# Redesigning a nanobody against a Chloroflexota ester cyclase

The target, an ester cyclase from Chloroflexota: MPKIQAVVQQVLAAWNSHDPARVAAHYTEDCRIVDVAIAQPPVGRAGVQRMFEAYYHAFPDLEIKPDVIITEGNRVAVFWTAHATHQGAILNIPPSGKTVTVRGVNYLMLHDGKVCETLTIWDVAAMLRNLGLLPDL

The starting nanobody: QVQLVESGGGLVQAGGSLRLSCTASGRTFSLINMAWFRQAPGKEREFLATVFWATDKTYYMDSVKGRFTISRDKGKNTVYLQMDSLKPEDTAVYYCTALTLGSVFDGYWGQGTQVTVSS

The two are predicted to dock like this:
């Protein structure tokens, strides 16, 4: 089994590659995906590829910096900070040209050196605030 | 979950007007915006206009700016699309969409309402 730290570094490098297929290759074909900003998340490697296609479309300069990495067995928590410029549409939110800085965490479960389960929790409100779209609750 | 129901479509002569409505129900407290799209036969789905729920800020595509007006009634969780000076090329199925904090990248969609503009 590959050393868990090396696998995590390869996944992080892929996240910053702007190559959705390279990202997807680090995930199992049937990877379970949960994201707090997606009500009906896609499934598996194909789903991961579509998600990163959308991310890179909206944010062509996206950079994800790992802040803290915690591991236990085959489970990983990657706390990160993302920086980007909003240059493509996010569904029905037209591009704003504004910069965003958001923080989040990815839980990753590894199987044979690939991600088989991931949960993404991130500061959606911070993104909306940076875009000037923060809702008044 | 959020459910969206459109109404107000129909047949209208060129130069005429229609007002579409879309009501959101369910878990609506975290609405970010509501928007209108359309899809004409043989064409890709086209974004038209959006209104942001907290700020009432609006955006329009150039193809409809000046002819279409998007508005909202927060108390009724309803978005409207007032369509004036209609042209035959506005014939399409019109879809309502909504984004929430839990659904920013996939959104919710209505089933659509047909608008037909005759010459």
């Amino acid at each position: 089994m590959p050393k868990i730290q090396a696998v995590v570094q390869q996944v992080l490098a892929a996240w910053n590659s702007h190559d959705p297929a390279r990202v997807a290759a680090h995930y199992t074909e049937d990877c379970r995906i949960v994201d707090v900003a997606i009500a009906q998340p896609p499934v598996g490697r194909a789903g991961v590829q579509r998600m990163f296609e959308a991310y890179y479309h909206a944010f062509p300069d996206l950079e994800i910096k790992p802040d803290v990495i915690i591991t236990e067995g085959n489970r990983v928590a990657v706390f990160w900070t993302a920086h980007a410029t909003h240059q493509g549409a996010i569904l029905n939110i037209p591009p704003s040209g504004k910069t965003v800085t958001v923080r989040g965490v990815n839980y990753l479960m590894l199987h044979d050196g690939k991600v088989c389960e991931t949960l993404t929790i991130w500061d959606v409100a911070a993104m909306l605030r940076n875009l000037g779209l923060l809702p008044d609750l | 979950q959020v459910q969206l129901v459109e109404s107000g479509g129909g047949l209208v002569q060129a130069g005429g007007s229609l007002r579409l409505s879309c009501t959101a129900s369910g878990r609506t407290f975290s609405l970010i915006n509501m928007a209108w799209f359309r899809q004409a036969p043989g064409k890709e789905r086209e974004f038209l206009a959006t209104v942001f729920w907290a700020t009432d800020k609006t955006y329009y595509m150039d193809s409809v700016k000046g002819r279409f007006t998007i508005s909202r009634d927060k108390g009724k969780n309803t978005v409207y699309l007032q369509m004036d000076s209609l042209k035959p090329e506005d014939t399409a199925v019109y879809y309502c969409t909504a984004l929430t904090l839990g659904s920013v990248f996939d959104g919710y969609w209505g089933q659509g309402t047909q608008v037909t503009v005759s010459s």

The site spans the target's loops Val36–Gln40, Ile90–Pro94 and Gly132–Pro135, along with nearby helix and strand residues. At the start, the binder's CDR3 runs along the first loop, CDR and framework residues surround Asn92 in the second, and CDR2 reaches the third. Numbering is sequential along each chain and follows no antibody scheme.

All structures and changes in binding here are computed predictions, not laboratory measurements. Each step makes one replacement in the best design so far and is compared with that design.

## Tyr59Ile

What happens when a CDR2 tyrosine gives way to the smaller, branched isoleucine?

The modelled interface improves, and Tyr59Ile is carried forward. Both side chains rest against the target's Pro94. Isoleucine is a reasonable nonpolar partner for a proline ring, but so is tyrosine, and the contacts do not explain the gain.

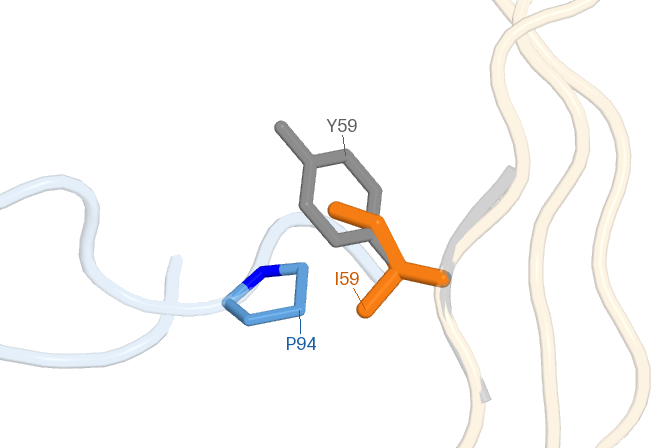
Tyr59Ile beside the target's Pro94, with the old side chain in gray, the new one in orange and the target in blue. Each close-up shows one of several predicted models, with close polar atoms joined by dashes; a bond that most other predictions lack is treated as absent in the text.

## Val104Gln

How does the design fare with a longer, polar glutamine in place of this CDR3 valine?

It ranks far worse, so valine stays. The backbone of Val104 hydrogen-bonds to the backbone of the target's Ala37, while the variant cannot be placed on the target with confidence. Glutamine has the same backbone groups, so valine may matter because its branched side chain favors an extended shape suited to that pairing.

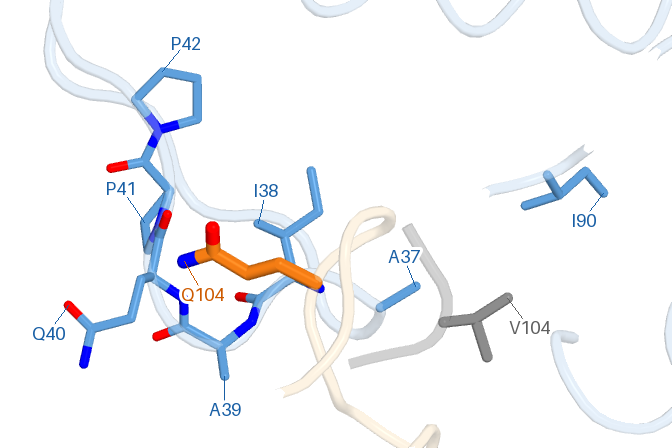
Val104Gln laid onto the earlier design's pose, near the target's Ala37–Pro42 stretch and Ile90.

## Ala35Asp

What follows from putting an aspartate at position 35 in CDR1?

The predicted effect is strongly negative, and the replacement is dropped. Ala35 lies against the target's Asn92; with aspartate, no reliable arrangement of the complex emerges. Binder residues crowd around Asn92, probably leaving too little room and water for a charged carboxylate.

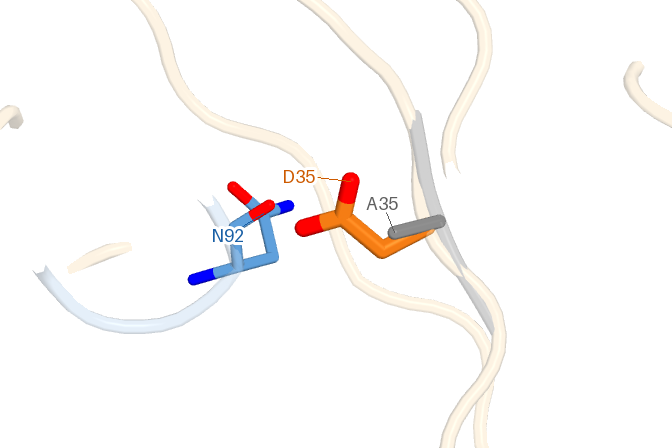
Ala35Asp superimposed on the earlier design's pose, with the target's Asn92.

## Leu99Gln

What does exchanging this CDR3 leucine for glutamine do?

Predicted affinity rises sharply, and Leu99Gln joins the best design so far. Leucine lies against the target's Leu91, Asn92 and Ile93. Glutamine keeps those contacts and adds hydrogen bonds to the backbone of the target's Ile90 and Asn92. Its amide plausibly satisfies backbone groups that a hydrocarbon can only cover.

Elsewhere, the binder's Asn33 settles against the target's Asn92 and Val104 against the target's Ala37, while the binder's Phe37 loses touch with Asn92.

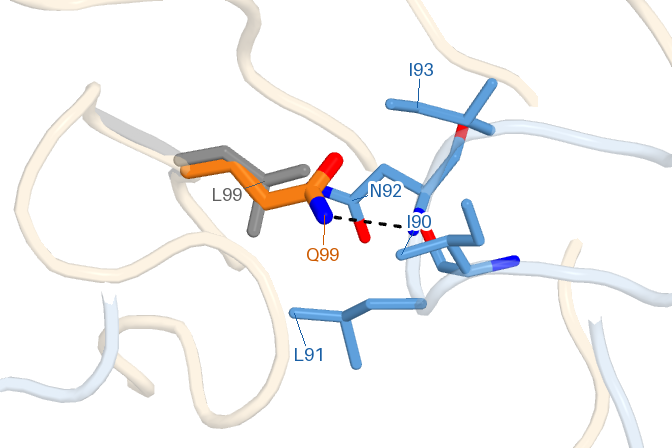
Leu99Gln with the target's Ile90, Leu91, Asn92 and Ile93.

## Thr55Val

Valine resembles threonine with a methyl in place of the hydroxyl. Does that difference matter in CDR2?

The design ranks better, and Thr55Val is kept. Threonine has no lasting contact with the target, whereas valine meets the target's Leu133 and Leu134, and the neighboring binder residue Ala54 now reaches Leu134 too. A fully nonpolar side chain seems to suit this leucine patch.

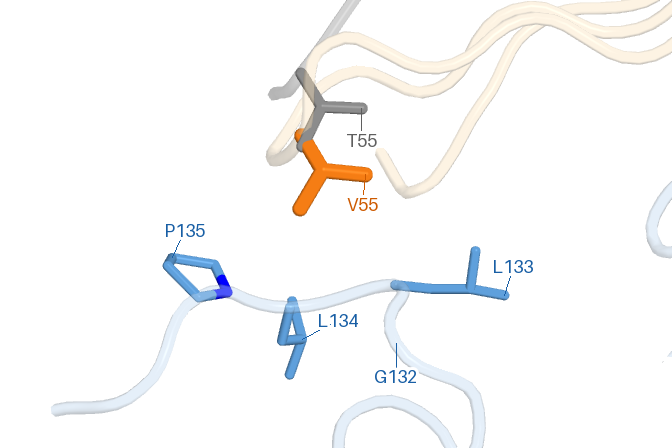
Thr55Val alongside the target's Gly132, Leu133, Leu134 and Pro135.

## Phe52Leu

What is the result of trading this aromatic CDR2 residue for leucine?

The modelled interface deteriorates greatly, so Phe52 remains. Phenylalanine spans the target's Ile93 and Leu133, which belong to different loops. Leucine holds only Leu133, and the binder's Val55 loses its own contact with that residue. Hydrophobicity alone appears insufficient where a broad ring bridges the loops.

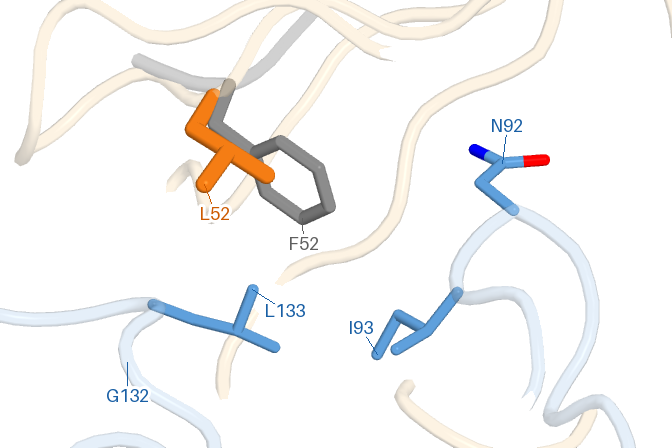
Phe52Leu with the target's Asn92, Ile93, Gly132 and Leu133.

## Gln99Asn

What if the amide at CDR3 position 99 sits on a side chain one carbon shorter?

Predicted affinity falls, and glutamine is retained. Asparagine touches only the target's Leu91, giving up the hydrogen bonds to the Ile90 and Asn92 backbone and the packing against Asn92 and Ile93. It is probably too short to reach them.

The neighbors also rearrange. The binder's Asn33 and Ala35 let go of the target's Asn92, while Phe37 regains it. The target's Leu91 gains a contact from Ile32 and a hydrogen bond from Asn33 to its backbone, which may soften the loss.

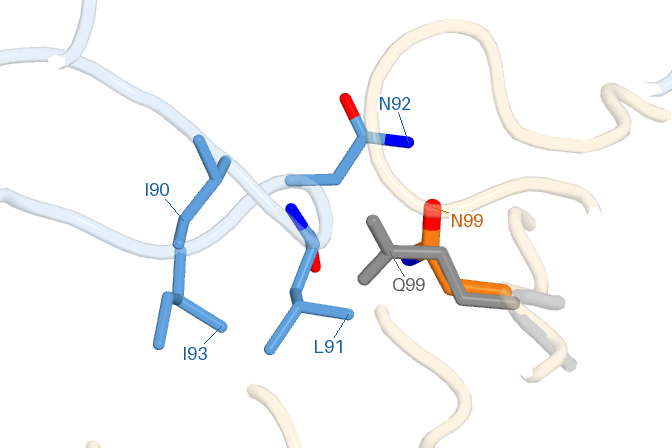
Gln99Asn next to the target's Ile90–Ile93 segment.

## Gln99Glu

How does glutamate, with glutamine's length but a negative charge, compare at the same position?

It ranks far worse and is discarded. Glutamate still lies against the target's Leu91 and Asn92 and bonds to the Asn92 backbone, but the bond to Ile90 and the contact with Ile93 disappear. A new contact between the binder's Asp106 and the target's Ala39 does not compensate. The likely reason is that a carboxylate cannot donate a hydrogen bond to a backbone carbonyl and is costly to bury.

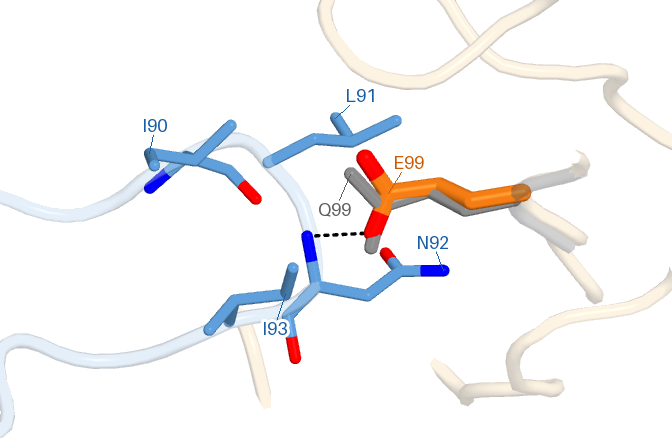
Gln99Glu next to the target's Ile90, Leu91, Asn92 and Ile93.

## Ile59Tyr

What happens when the original tyrosine returns to CDR2 position 59?

The ranking is essentially unchanged, and Ile59 stays. Either residue rests on the target's Pro94. With tyrosine, the binder's Lys57 gains a hydrogen bond to the backbone of the target's Gly132, while its Phe47 parts from Pro94. Isoleucine's earlier advantage does not show in this background, so it may depend on the surrounding sequence.

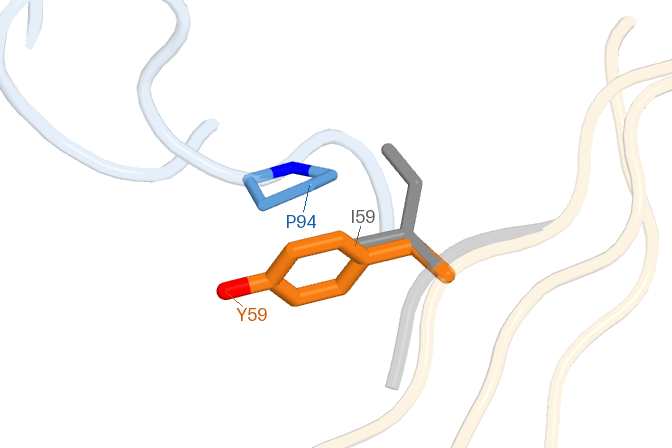
Ile59Tyr beside the target's Pro94.

## Ser103Ala

What does removing the hydroxyl from this CDR3 serine do?

The predicted effect is neutral, and serine is left in place. Both residues only graze the target's Ala37 and Ala39, although the binder's Asp106 picks up a contact with Ala39 in the variant. The hydroxyl seems to contribute little.

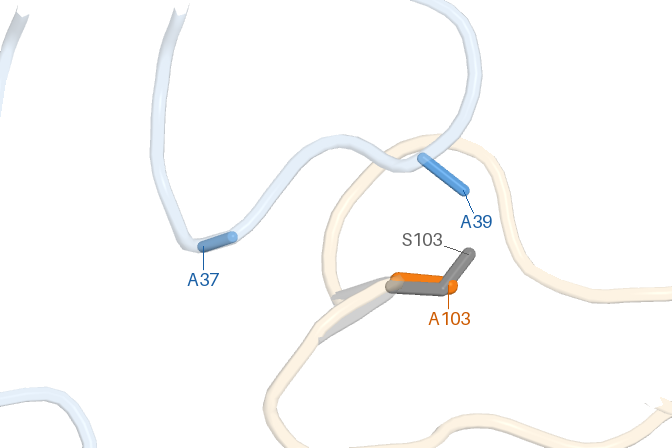
Ser103Ala near the target's Ala37 and Ala39.

## Tyr108Met

How does a flexible methionine perform in place of the tyrosine at the end of CDR3?

The modelled interface deteriorates, so Tyr108 is retained. Tyrosine just brushes the target's Ala39, and methionine makes no consistent contact. The adjacent framework residue Trp109, however, loses its hold on the target's Leu91. The tyrosine ring may therefore act indirectly, by positioning its neighbors.

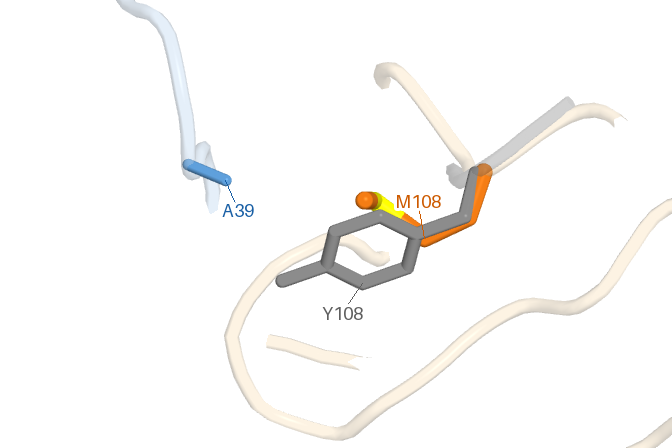
Tyr108Met with the target's Ala39.

## Thr50His

What comes of introducing a histidine ring at CDR2 position 50?

Predicted affinity falls steeply, and the replacement is not kept. Threonine fits against the target's Asn92 and hydrogen-bonds to its backbone; histidine preserves only the bond. The binder's Asn33, Phe47 and Phe52 also lose their packing against the target's Asn92, Pro94 and Ile93, respectively. This suggests that the bulkier ring pries the target loop away.

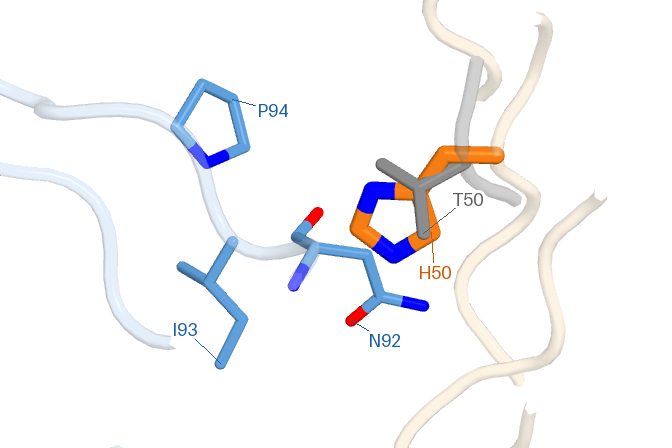
Thr50His with the target's Asn92, Ile93 and Pro94.

## Asp106Lys

What is the effect of reversing the charge at CDR3 position 106?

The design ranks far worse, so aspartate stays. Asp106 sits against the target's Ile38 and hydrogen-bonds to the backbone of Ala39 and Gln40, whereas the lysine variant has no dependable placement. A short carboxylate suits backbone NH groups, and lysine probably fails because its long, positive side chain cannot accept those bonds.

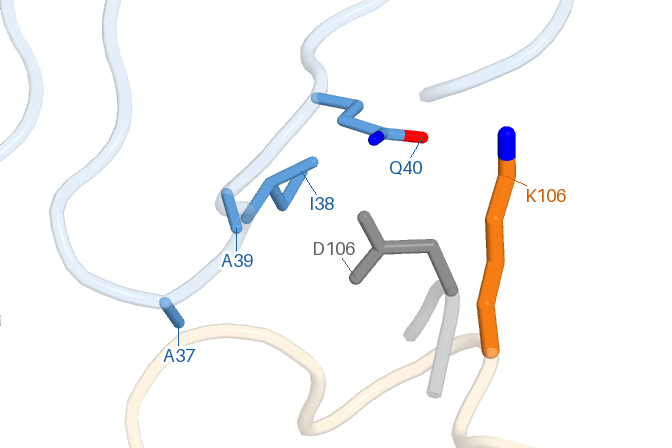
Asp106Lys overlaid on the earlier design's pose, with the target's Ala37, Ile38, Ala39 and Gln40.

## Gly102Arg

What happens when this CDR3 glycine becomes a large, charged arginine?

Predicted affinity holds about level, and Gly102 remains. Glycine pairs backbone to backbone with the target's Ala39; arginine does so with both Ile38 and Ala39. Because the main chain makes these contacts, the added side chain can presumably stay out of the way.

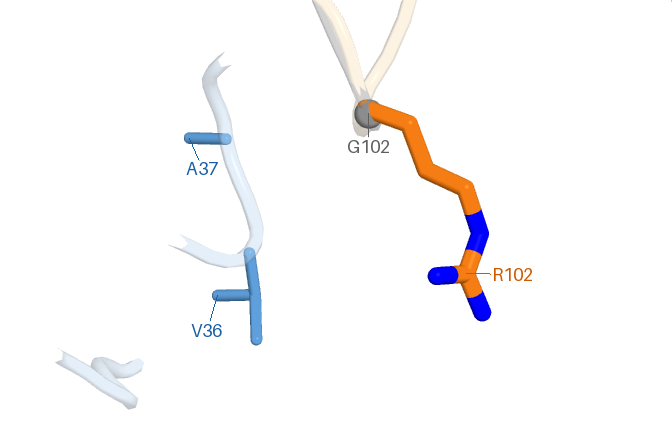
Gly102Arg near the target's Val36 and Ala37.

## Val104Trp

How does the design respond to a bulky tryptophan at CDR3 position 104?

The predicted effect is negative and large, so valine is kept. Tryptophan still touches the target's Ala37 and also reaches Ile90, Ile93, Met127 and Leu128, while the binder's Phe105 gains the target's Ile38. But valine's backbone bond to Ala37 is gone, as are Gln99's bonds to the target's Ile90 and Asn92 and Val55's contact with the target's Leu134. The extra hydrophobic contact seems to displace more valuable interactions.

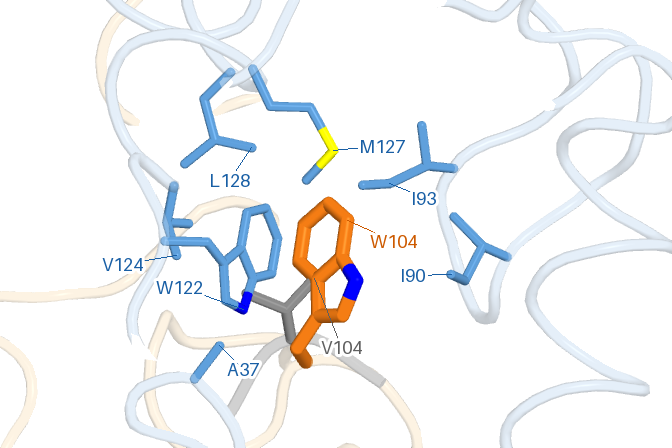
Val104Trp among the target's Ala37, Ile90, Ile93, Trp122, Val124, Met127 and Leu128.

## Ala98Lys

What does a lysine do in place of the alanine near the start of CDR3?

The modelled interface deteriorates severely, and Ala98 stays. Alanine has only a glancing contact with the target's Asn92, and the variant's position on the target is uncertain, so the contacts offer little explanation. A long, charged side chain might disturb the flanking binder residues Thr97 and Gln99, which both hydrogen-bond to Asn92.

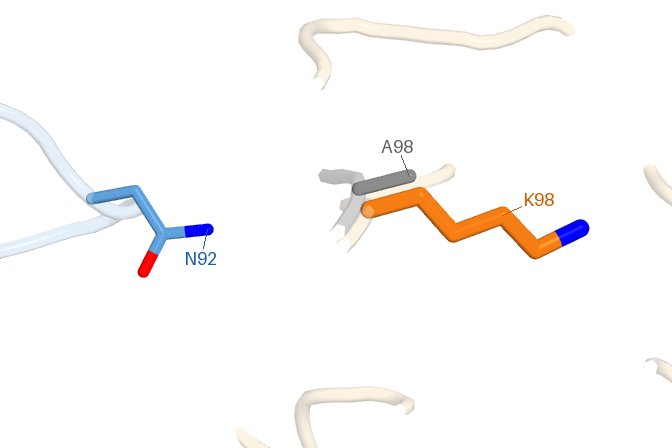
Ala98Lys laid onto the earlier design's pose, beside the target's Asn92.

## Phe105Val

What results from shrinking this CDR3 phenylalanine to valine?

The design ranks about the same, and the replacement is not adopted. Phenylalanine lies against the target's Tyr55, Ile90 and Trp122. Valine instead meets the target's Ala37 and Ile38 and pairs backbone to backbone with Ala37, while the binder's Val104 stops packing against Ala37. One set of contacts apparently offsets the other.

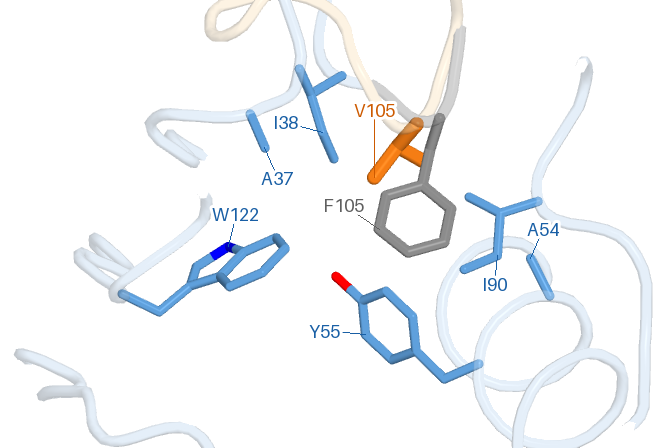
Phe105Val with the target's Ala37, Ile38, Ala54, Tyr55, Ile90 and Trp122.

## The final design and what the target wants

The best design overall carries Thr55Val, Tyr59Ile and Leu99Gln. It ranks far better than the start, and its interface is predicted with confidence.

Its sequence: QVQLVESGGGLVQAGGSLRLSCTASGRTFSLINMAWFRQAPGKEREFLATVFWAVDKTIYMDSVKGRFTISRDKGKNTVYLQMDSLKPEDTAVYYCTAQTLGSVFDGYWGQGTQVTVSS

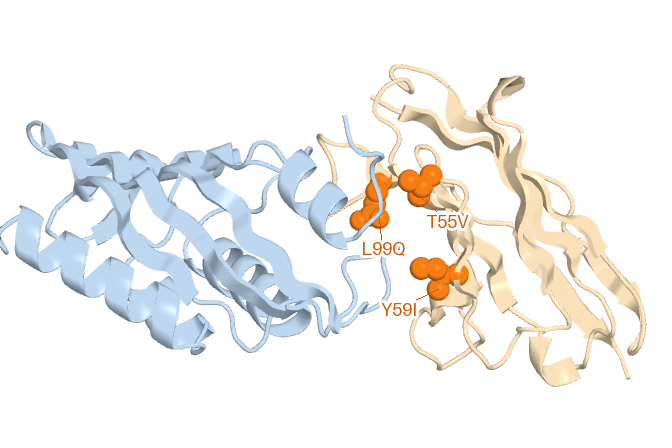
The whole final complex, with the target in pale blue, the binder in pale orange and the side chains that differ from the start as orange spheres.

The predictions favor a close, uncharged fit around the target's Ile90–Pro94 loop. At binder position 99, glutamine does better than leucine, asparagine or glutamate, apparently because it is a neutral hydrogen-bonding side chain long enough to reach the backbone. Asn33 and Thr97 bond to the target's Asn92, and the small Ala35, Thr50 and Ala98 are preferred over the larger or charged residues tried.

In CDR2, the predictions favor an aromatic Phe52 bridging the target's Ile93 and Leu133, and a nonpolar Val55 against Leu133 and Leu134. In CDR3, they favor a compact Val104 and a hydrogen-bond-accepting Asp106 along the target's Ala37–Gln40 backbone, with Tyr108 possibly lending indirect support. Binder positions 59, 102, 103 and 105 tolerate the alternatives tried in the final background.

The predictions argue against adding charge or bulk around the target's Asn92, removing the ring at binder position 52, enlarging position 104 or reversing the charge at 106.